Researcher: The target is a Streptomyces protein containing a bacterial transcriptional activator domain: MRTDTTPDAPAPRAARRLGARRWLAGVQLLDAVRPLLRPHRRPAPVRPSRPDQLRALVAVLDEAVAAQTPADWAVAACGEPGPVSRGTARDCGQQSIALHRLRARLEDLGTTDPDLVAAQARAARLLAYDLWMLRASMNLAFTVRPVDRTEAARLHLNGLGRPADDLRRLRDSLRAELQDP

The starting binder is a nanobody, numbered sequentially along its chain: QVQLVESGGGPVEAGGSLRLSCAASGRTDDILAMAWFRQAPGKEREFLSVLYWAPDKTSIADSVKGRFTMSRDPAKITVYLQMNGLKPEDTAVYYCAAIRRFSAGRLSSPEAYDDWGQGTQVTVSS

Modelled complex:
Amino acid sequence: MRTDTTPDAPAPRAARRLGARRWLAGVQLLDAVRPLLRPHRRPAPVRPSRPDQLRALVAVLDEAVAAQTPADWAVAACGEPGPVSRGTARDCGQQSIALHRLRARLEDLGTTDPDLVAAQARAARLLAYDLWMLRASMNLAFTVRPVDRTEAARLHLNGLGRPADDLRRLRDSLRAELQDP
Amino acid sequence: QVQLVESGGGPVEAGGSLRLSCAASGRTDDILAMAWFRQAPGKEREFLSVLYWAPDKTSIADSVKGRFTMSRDPAKITVYLQMNGLKPEDTAVYYCAAIRRFSAGRLSSPEAYDDWGQGTQVTVSS
């Protein structure tokens, strides 16, 4: 199946517009199933303490960083010459689902402390980049004929890269706060 | 830092087999992948194989496919290179390497790896 045979430019290493997914899902933001984004629509919850907010954030980031390892493999596997196997396709799909769920959990945490809100937003942007890489890898591997693929296109399919390391570093810094309150 | 120690090298006759081991210690909790390279005298380091720790997948260079197999010990941070059908041209120093960063370049390139072992000599006689 062919949908897009030519990437317009090298895959950007810059972070995606993390908020773009929220804005592109604008119909979902008006949906009543997302009331956590509108605090005045919920009963005034007991606000978790900053340590509880930090603990919850770190727990999601631990899972996200762990999920980046098989995602890195899946991106790299899509860059191998020749046909992409059904197993590789399944792995890419599985990692995309896992990362989407983690991003949703991250956005639903109810974080209120300003430093943690900033960290959550940065983490969401970094996860959006991981998701973009999975999609770009699938598009290149399945929609560009093998004879039309170039070495330059293959070189852009070589793993998640520095944004994934940035997410790990963010997780590590927040973990360190938990150990040293 | 990941500390890597290779073992299992030595002399072997052509057609023989060797199993190399590489034990990792130190900061091992975030290892993305471990790899085997070799370097013959006067040559560049040659990629042989890489193993991603999760999901435990390997890739092996075409030049040794069918003769060399990479594996790991699930209980420890240790990888192996099983080398069968050895030839005199396999004579080299064999190196283990590890990377903890998420990949931003080809893992067949030595520049991708942060930590290296000391190497173990394999000498294949005619």
């Amino acid at each position: 199946m062919r949908t897009d045979t030519t990437p317009d430019a090298p895959a950007p290493r810059a972070a995606r517009r993390l908020g773009a997914r929220r804005w592109l899902a604008g119909v979902q933001l008006l949906d009543a199933v997302r009331p956590l984004l509108r605090p005045h629509r919920r009963p005034a919850p007991v606000r978790p303490s900053r340590p509880d907010q930090l603990r919850a954030l770190v727990a999601v980031l631990d899972e996200a960083v762990a999920a980046q390892t098989p995602a890195d493999w899946a991106v790299a596997a899509c860059g191998e010459p020749g046909p992409v196997s059904r197993g590789t396709a399944r792995d890419c799909g599985q990692q995309s689902i896992a990362l989407h769920r983690l991003r949703a959990r991250l956005e639903d945490l109810g974080t209120t402390d300003p430093d943690l809100v900033a960290a959550q937003a940065r983490a969401a942007r970094l996860l959006a980049y991981d998701l973009w890489m999975l999609r770009a890898s699938m598009n290149l591997a399945f929609t560009v004929r093998p004879v039309d693929r170039t070495e330059a296109a293959r070189l852009h399919l070589n793993g998640l890269g520095r944004p994934a390391d940035d997410l790990r570093r963010l997780r590590d810094s927040l973990r360190a706060e938990l150990q040293d309150p | 830092q990941v500390q890597l120690v290779e073992s299992g090298g030595g002399p072997v006759e052509a057609g023989g087999s060797l199993r190399l081991s590489c034990a990792a210690s130190g900061r091992t909790d975030d290892i993305l992948a471990m790899a085997w390279f070799r370097q013959a005298p006067g040559k560049e380091r040659e990629f042989l194989s890489v193993l991603y720790w999760a999901p435990d997948k390997t890739s092996i260079a075409d030049s040794v496919k069918g003769r060399f197999t990479m594996s790991r010990d699930p209980a420890k941070i240790t990888v192996y290179l099983q080398m069968n059908g050895l030839k005199p041209e396999d004579t080299a120093v064999y190196y283990c390497a590890a990377i903890r960063r998420f990949s931003a370049g080809r893992l067949s390139s030595p520049e991708a790896y942060d930590d290296w072992g000391q190497g173990t000599q394999v000498t294949v006689s005619s």

Where does it sit?

Modeller: Its CDR loops meet target helices bearing T69, P70, D72, W73, D165 and R168, and a target loop around N158 to G161. All structures and binding outcomes here are computed, not measured.

Researcher: The first trial is A54->P in CDR2, where the alanine grazes the target's T69 and P70. What happens?

Modeller: It is computed to be favorable and becomes the running best. P54 only brushes P70, but the pose shifts: binder D30 and K57 gain salt bridges to target R168 and D91, while binder L32 loses its packing. Proline may stiffen the loop in a useful shape.

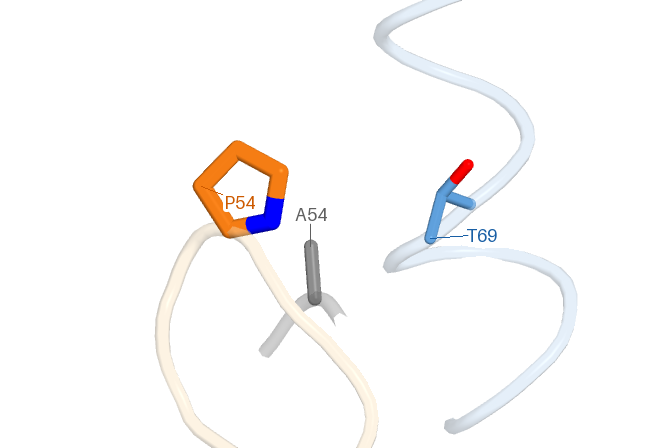
A54->P near target T69, with the old side chain gray, the new one orange and the target blue. Here and below, any dashes link polar atoms that lie close in one sampled model; the text follows the consensus of the predictions, so the two can differ.

Researcher: And Y52->L + L107->F? Y52 in CDR2 hydrogen-bonds to target D72 and packs against W73; L107 in CDR3 lies against W73 and A76.

Modeller: The pair is computed to be strongly unfavorable, with no reliable pose. Leucine cannot make the tyrosine's hydrogen bond, though the bulkier F107 could also contribute.

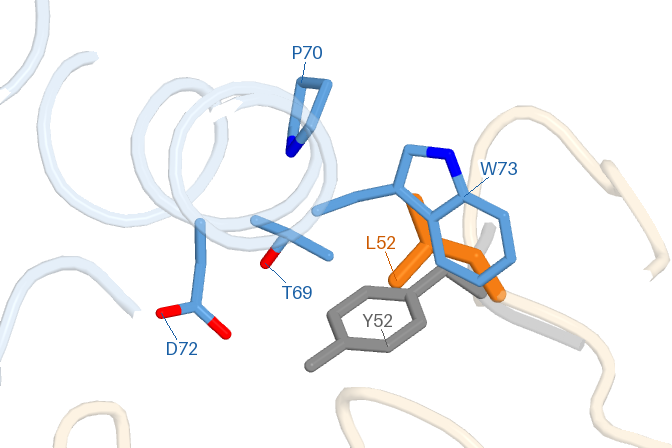
Y52->L beside target T69, P70, D72 and W73.

Researcher: S103 in CDR3 now touches target G161 and R162 and hydrogen-bonds to D165. What about S103->E?

Modeller: That substitution is computed to be highly unfavorable, and the binder cannot be placed confidently. A longer, negative side chain probably crowds the loop and repels D165.

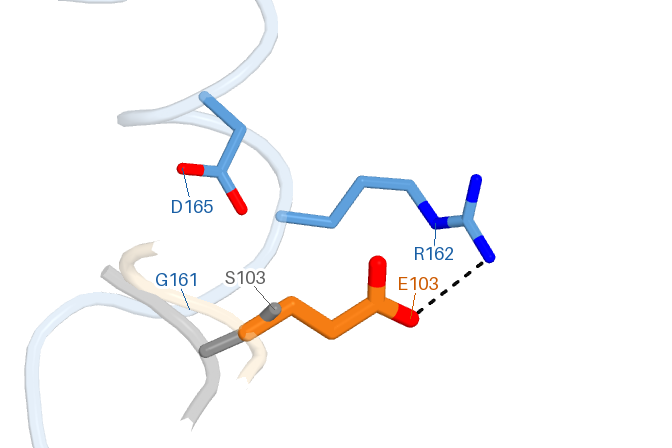
S103->E with target G161, R162 and D165.

Researcher: Next is T58->S + G105->K. T58 in CDR2 skims target W73, and G105 in CDR3 skims N158.

Modeller: Together they are computed to be favorable, and both enter the running best. Each new residue remains marginal, so their own contacts don't explain it. The pose shifts, bringing binder L32, P54 and P55 against target T69, P70 and W73 respectively, while binder F102 leaves R168.

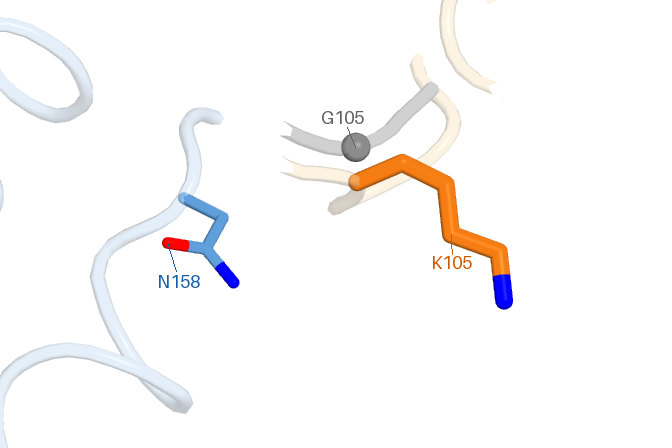
G105->K near target N158.

Researcher: What does S58->I do, given that the serine hardly reaches target W73?

Modeller: It is computed to be neutral, so serine stays. Isoleucine scarcely reaches W73 either, and the binder's P54 and P55 lose some packing. This position seems peripheral.

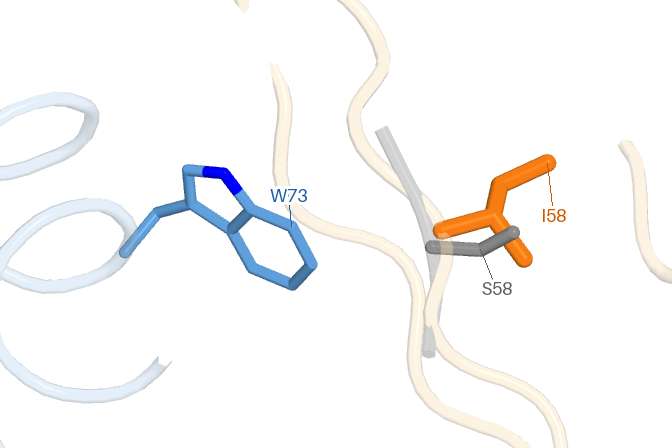
S58->I near target W73.

Researcher: Consider R101->I + R106->L in CDR3. R101 lightly touches target D165, and R106 rests on N158.

Modeller: The result is computed to be very unfavorable, and no dependable pose emerges. Losing positive charge near acidic target residues may be responsible, but neither substitution is isolated.

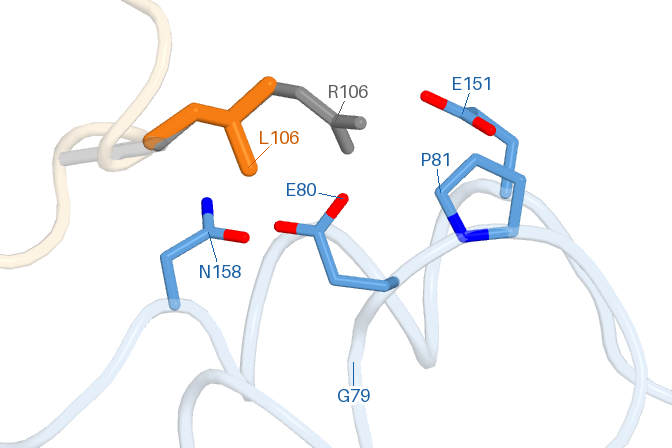
R106->L, overlaid on the earlier pose, with target E80, E151 and N158.

Researcher: How about P54->H + A104->K? P54 sits on target P70, and A104 in CDR3 has a backbone hydrogen bond with L160.

Modeller: This trial is computed to be unfavorable. H54 only grazes A66, T69 and P70. K104 packs against H156, L160 and G161 but lacks the backbone bond. Losing that bond or the proline's shape could explain it.

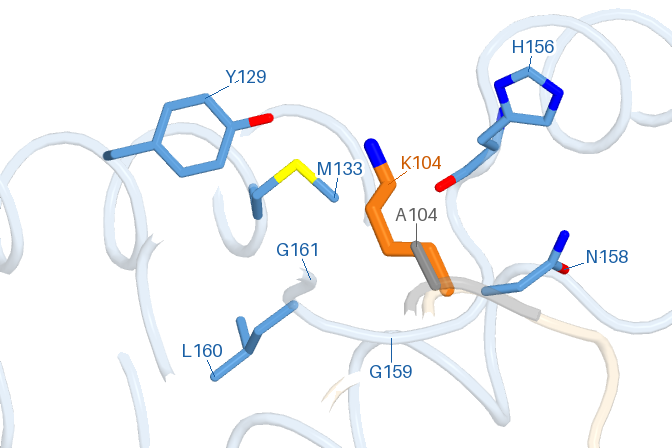
A104->K among target H156, L160 and G161.

Researcher: Then P55->F + F102->E. P55 in CDR2 covers target P70 and W73. F102 in CDR3 nestles among Q68, D72, L160, G161, A164 and D165, with a backbone hydrogen bond to D165.

Modeller: They are computed to be strongly unfavorable, leaving the pose uncertain. Glutamate would put negative charge between D72 and D165, and phenylalanine may be too large for the proline's place.

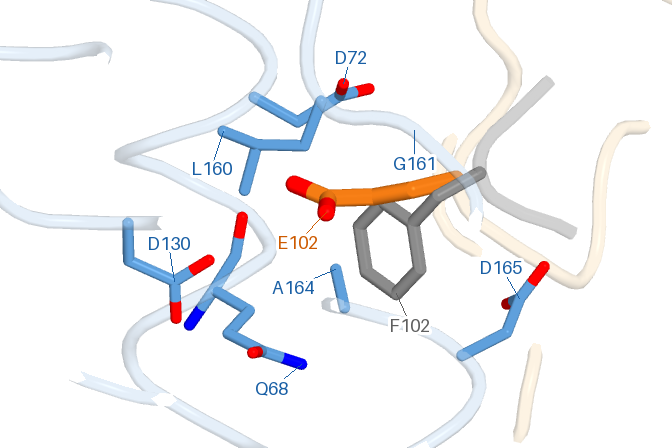
F102->E, overlaid on the earlier pose, with target D72, L160 and D165.

Researcher: And F102->T + R106->N, replacing that same ring and the arginine on target N158?

Modeller: This too is computed to be highly unfavorable, without a trustworthy pose. Threonine probably underfills the ring's pocket, although losing the arginine may also matter.

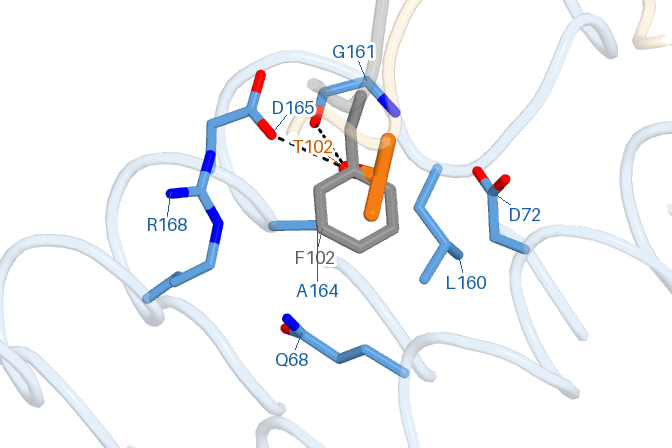
F102->T with target Q68, D72, L160 and D165.

Researcher: What of F102->W + A104->N, at that pocket and the backbone link to target L160?

Modeller: The combination is computed to be neutral and is not kept. W102 retains the phenylalanine's contacts, reaches R168 and adds a backbone bond with R162. N104 preserves the L160 link and hydrogen-bonds to N158's backbone. The pocket apparently accepts a larger aromatic ring, but the extra contacts bring no net gain.

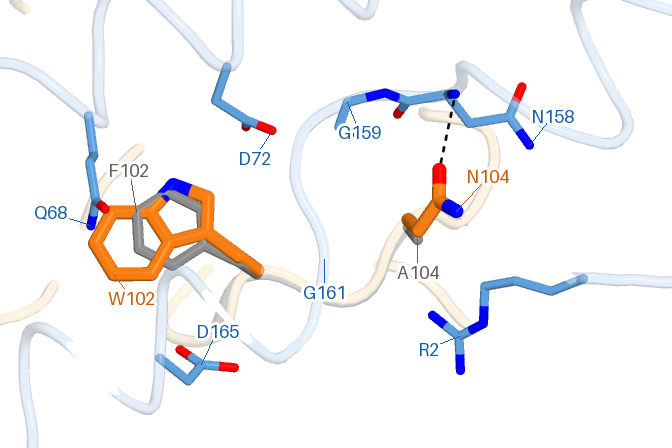
F102->W + A104->N with target Q68, D72, N158, G161 and D165.

Researcher: S58->T restores the original residue where serine skims target W73. Does that matter?

Modeller: It is computed to be neutral, and S58 remains. Threonine makes the same faint contact. This suggests G105->K supplied the earlier gain, perhaps by restricting CDR3's backbone or adding positive charge.

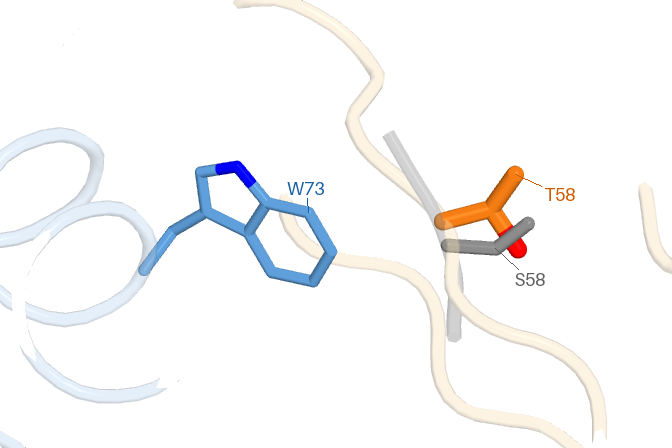
S58->T near target W73.

Researcher: L107 now packs against target A76. What about L107->K?

Modeller: The exchange is computed to be neutral, so leucine stays. K107 forms a salt bridge with D72 and a hydrogen bond to N158's backbone. These may just offset the lost packing and the cost of removing water from a charge.

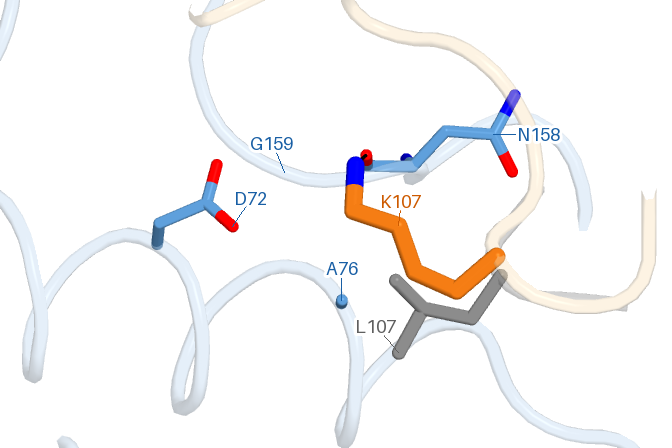
L107->K with target D72, A76 and N158.

Researcher: And L107->I, at that same contact with target A76?

Modeller: Again the effect is computed to be neutral, leaving the running best unchanged. Isoleucine leans on E80 instead, so this position seems able to trade partners.

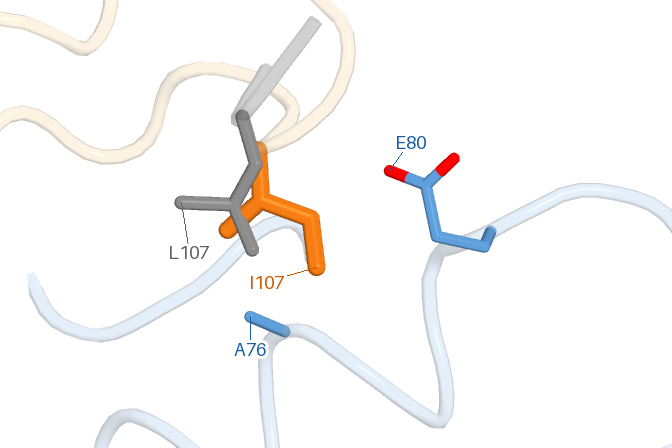
L107->I with target A76 and E80.

Researcher: Take L32->I + F102->V. L32 in CDR1 touches target T69, and F102 occupies its pocket between D72 and D165.

Modeller: These are computed to be very unfavorable. I32 still touches T69, but V102 loses Q68 and D165, including the backbone bond, and binder D30 loses its salt bridge to R168. The smaller residue at 102 is the likelier cause, though it is not tested alone.

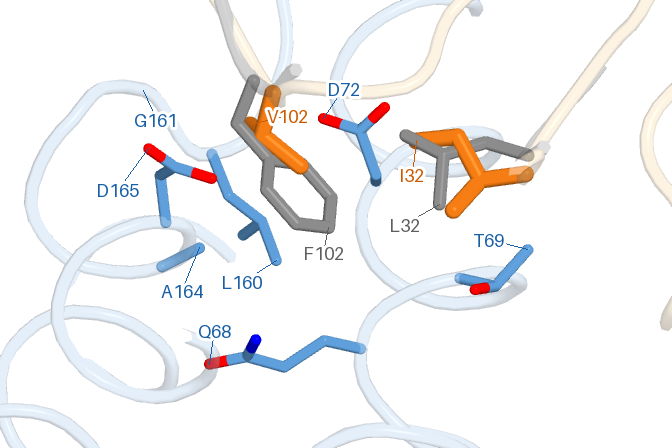
L32->I + F102->V with target Q68, T69, D72 and D165.

Researcher: What about Y52->R + R101->Y? Y52 packs against target T69, D72 and W73 and hydrogen-bonds to D72; R101 grazes D165.

Modeller: The swap is computed to be strongly unfavorable. R52 keeps only W73, while Y101 lies against D165, R168 and R169. The pose shifts, and new salt bridges elsewhere do not make up for the change as the binder's P54 and P55 leave P70. Tyrosine's ring and hydroxyl may anchor CDR2 in a way arginine cannot.

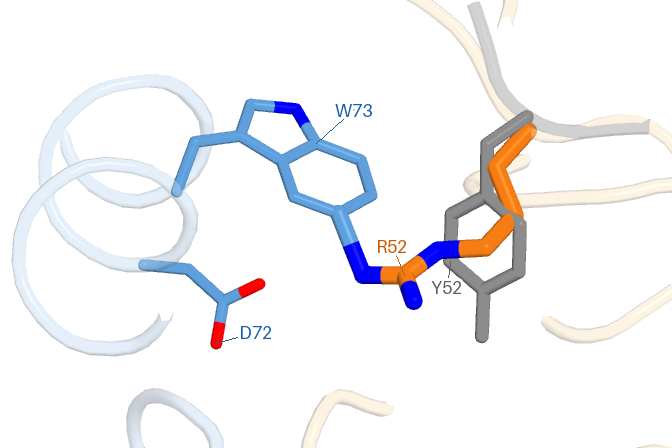
Y52->R with target D72 and W73, the old binder overlaid on the new pose.

Researcher: And P55->A + A104->M? P55 covers target P70 and W73, and A104 bonds to L160 through its backbone.

Modeller: That pair is computed to be highly unfavorable, with no convincing pose. Alanine gives up proline's rigidity and some surface, while methionine may crowd the target loop. Either could be responsible.

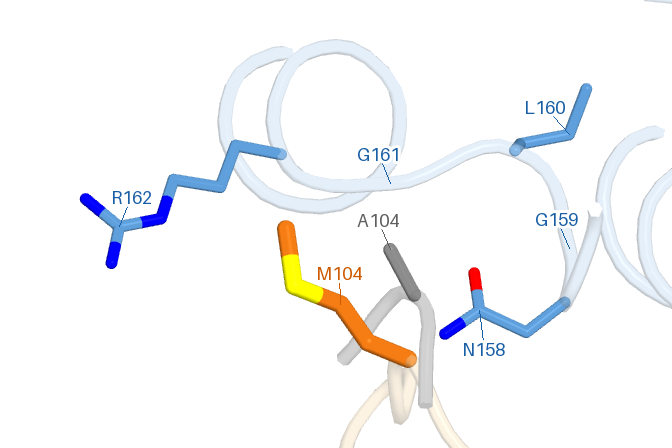
A104->M beside target N158, G159, L160 and G161.

Researcher: Which design is best overall?

Modeller: The one carrying A54->P + T58->S + G105->K. Its predicted interface is confident, and it is computed to be far more favorable than the start: QVQLVESGGGPVEAGGSLRLSCAASGRTDDILAMAWFRQAPGKEREFLSVLYWPPDKSSIADSVKGRFTMSRDPAKITVYLQMNGLKPEDTAVYYCAAIRRFSAKRLSSPEAYDDWGQGTQVTVSS

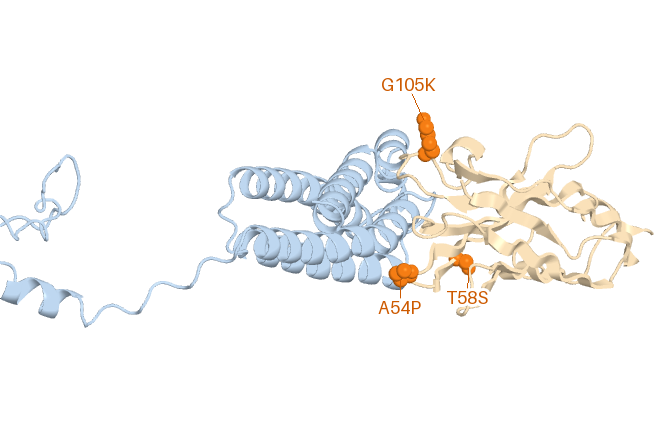
The final complex, with the target pale blue, the binder pale orange and substituted side chains as orange spheres.

Researcher: What does this target want from a binder?

Modeller: The predictions favor an aromatic residue at binder position 102, between target D72 and D165, and tyrosine at 52, bonding to D72 and packing against W73. They favor prolines at 54 and 55 over target P70, and compact residues at 103 and 104, where the binder's backbone pairs with L160. Binder D30 and K57 supply salt bridges to R168 and D91. Lysine suits 105, and the arginines at 101 and 106 seem worth keeping, while 58 and 107 tolerate several residues.

They argue against acidic side chains at 102 or 103, small ones at 102, long ones at 104, and replacing Y52. Much of this rests on paired substitutions, so individual roles remain inferences.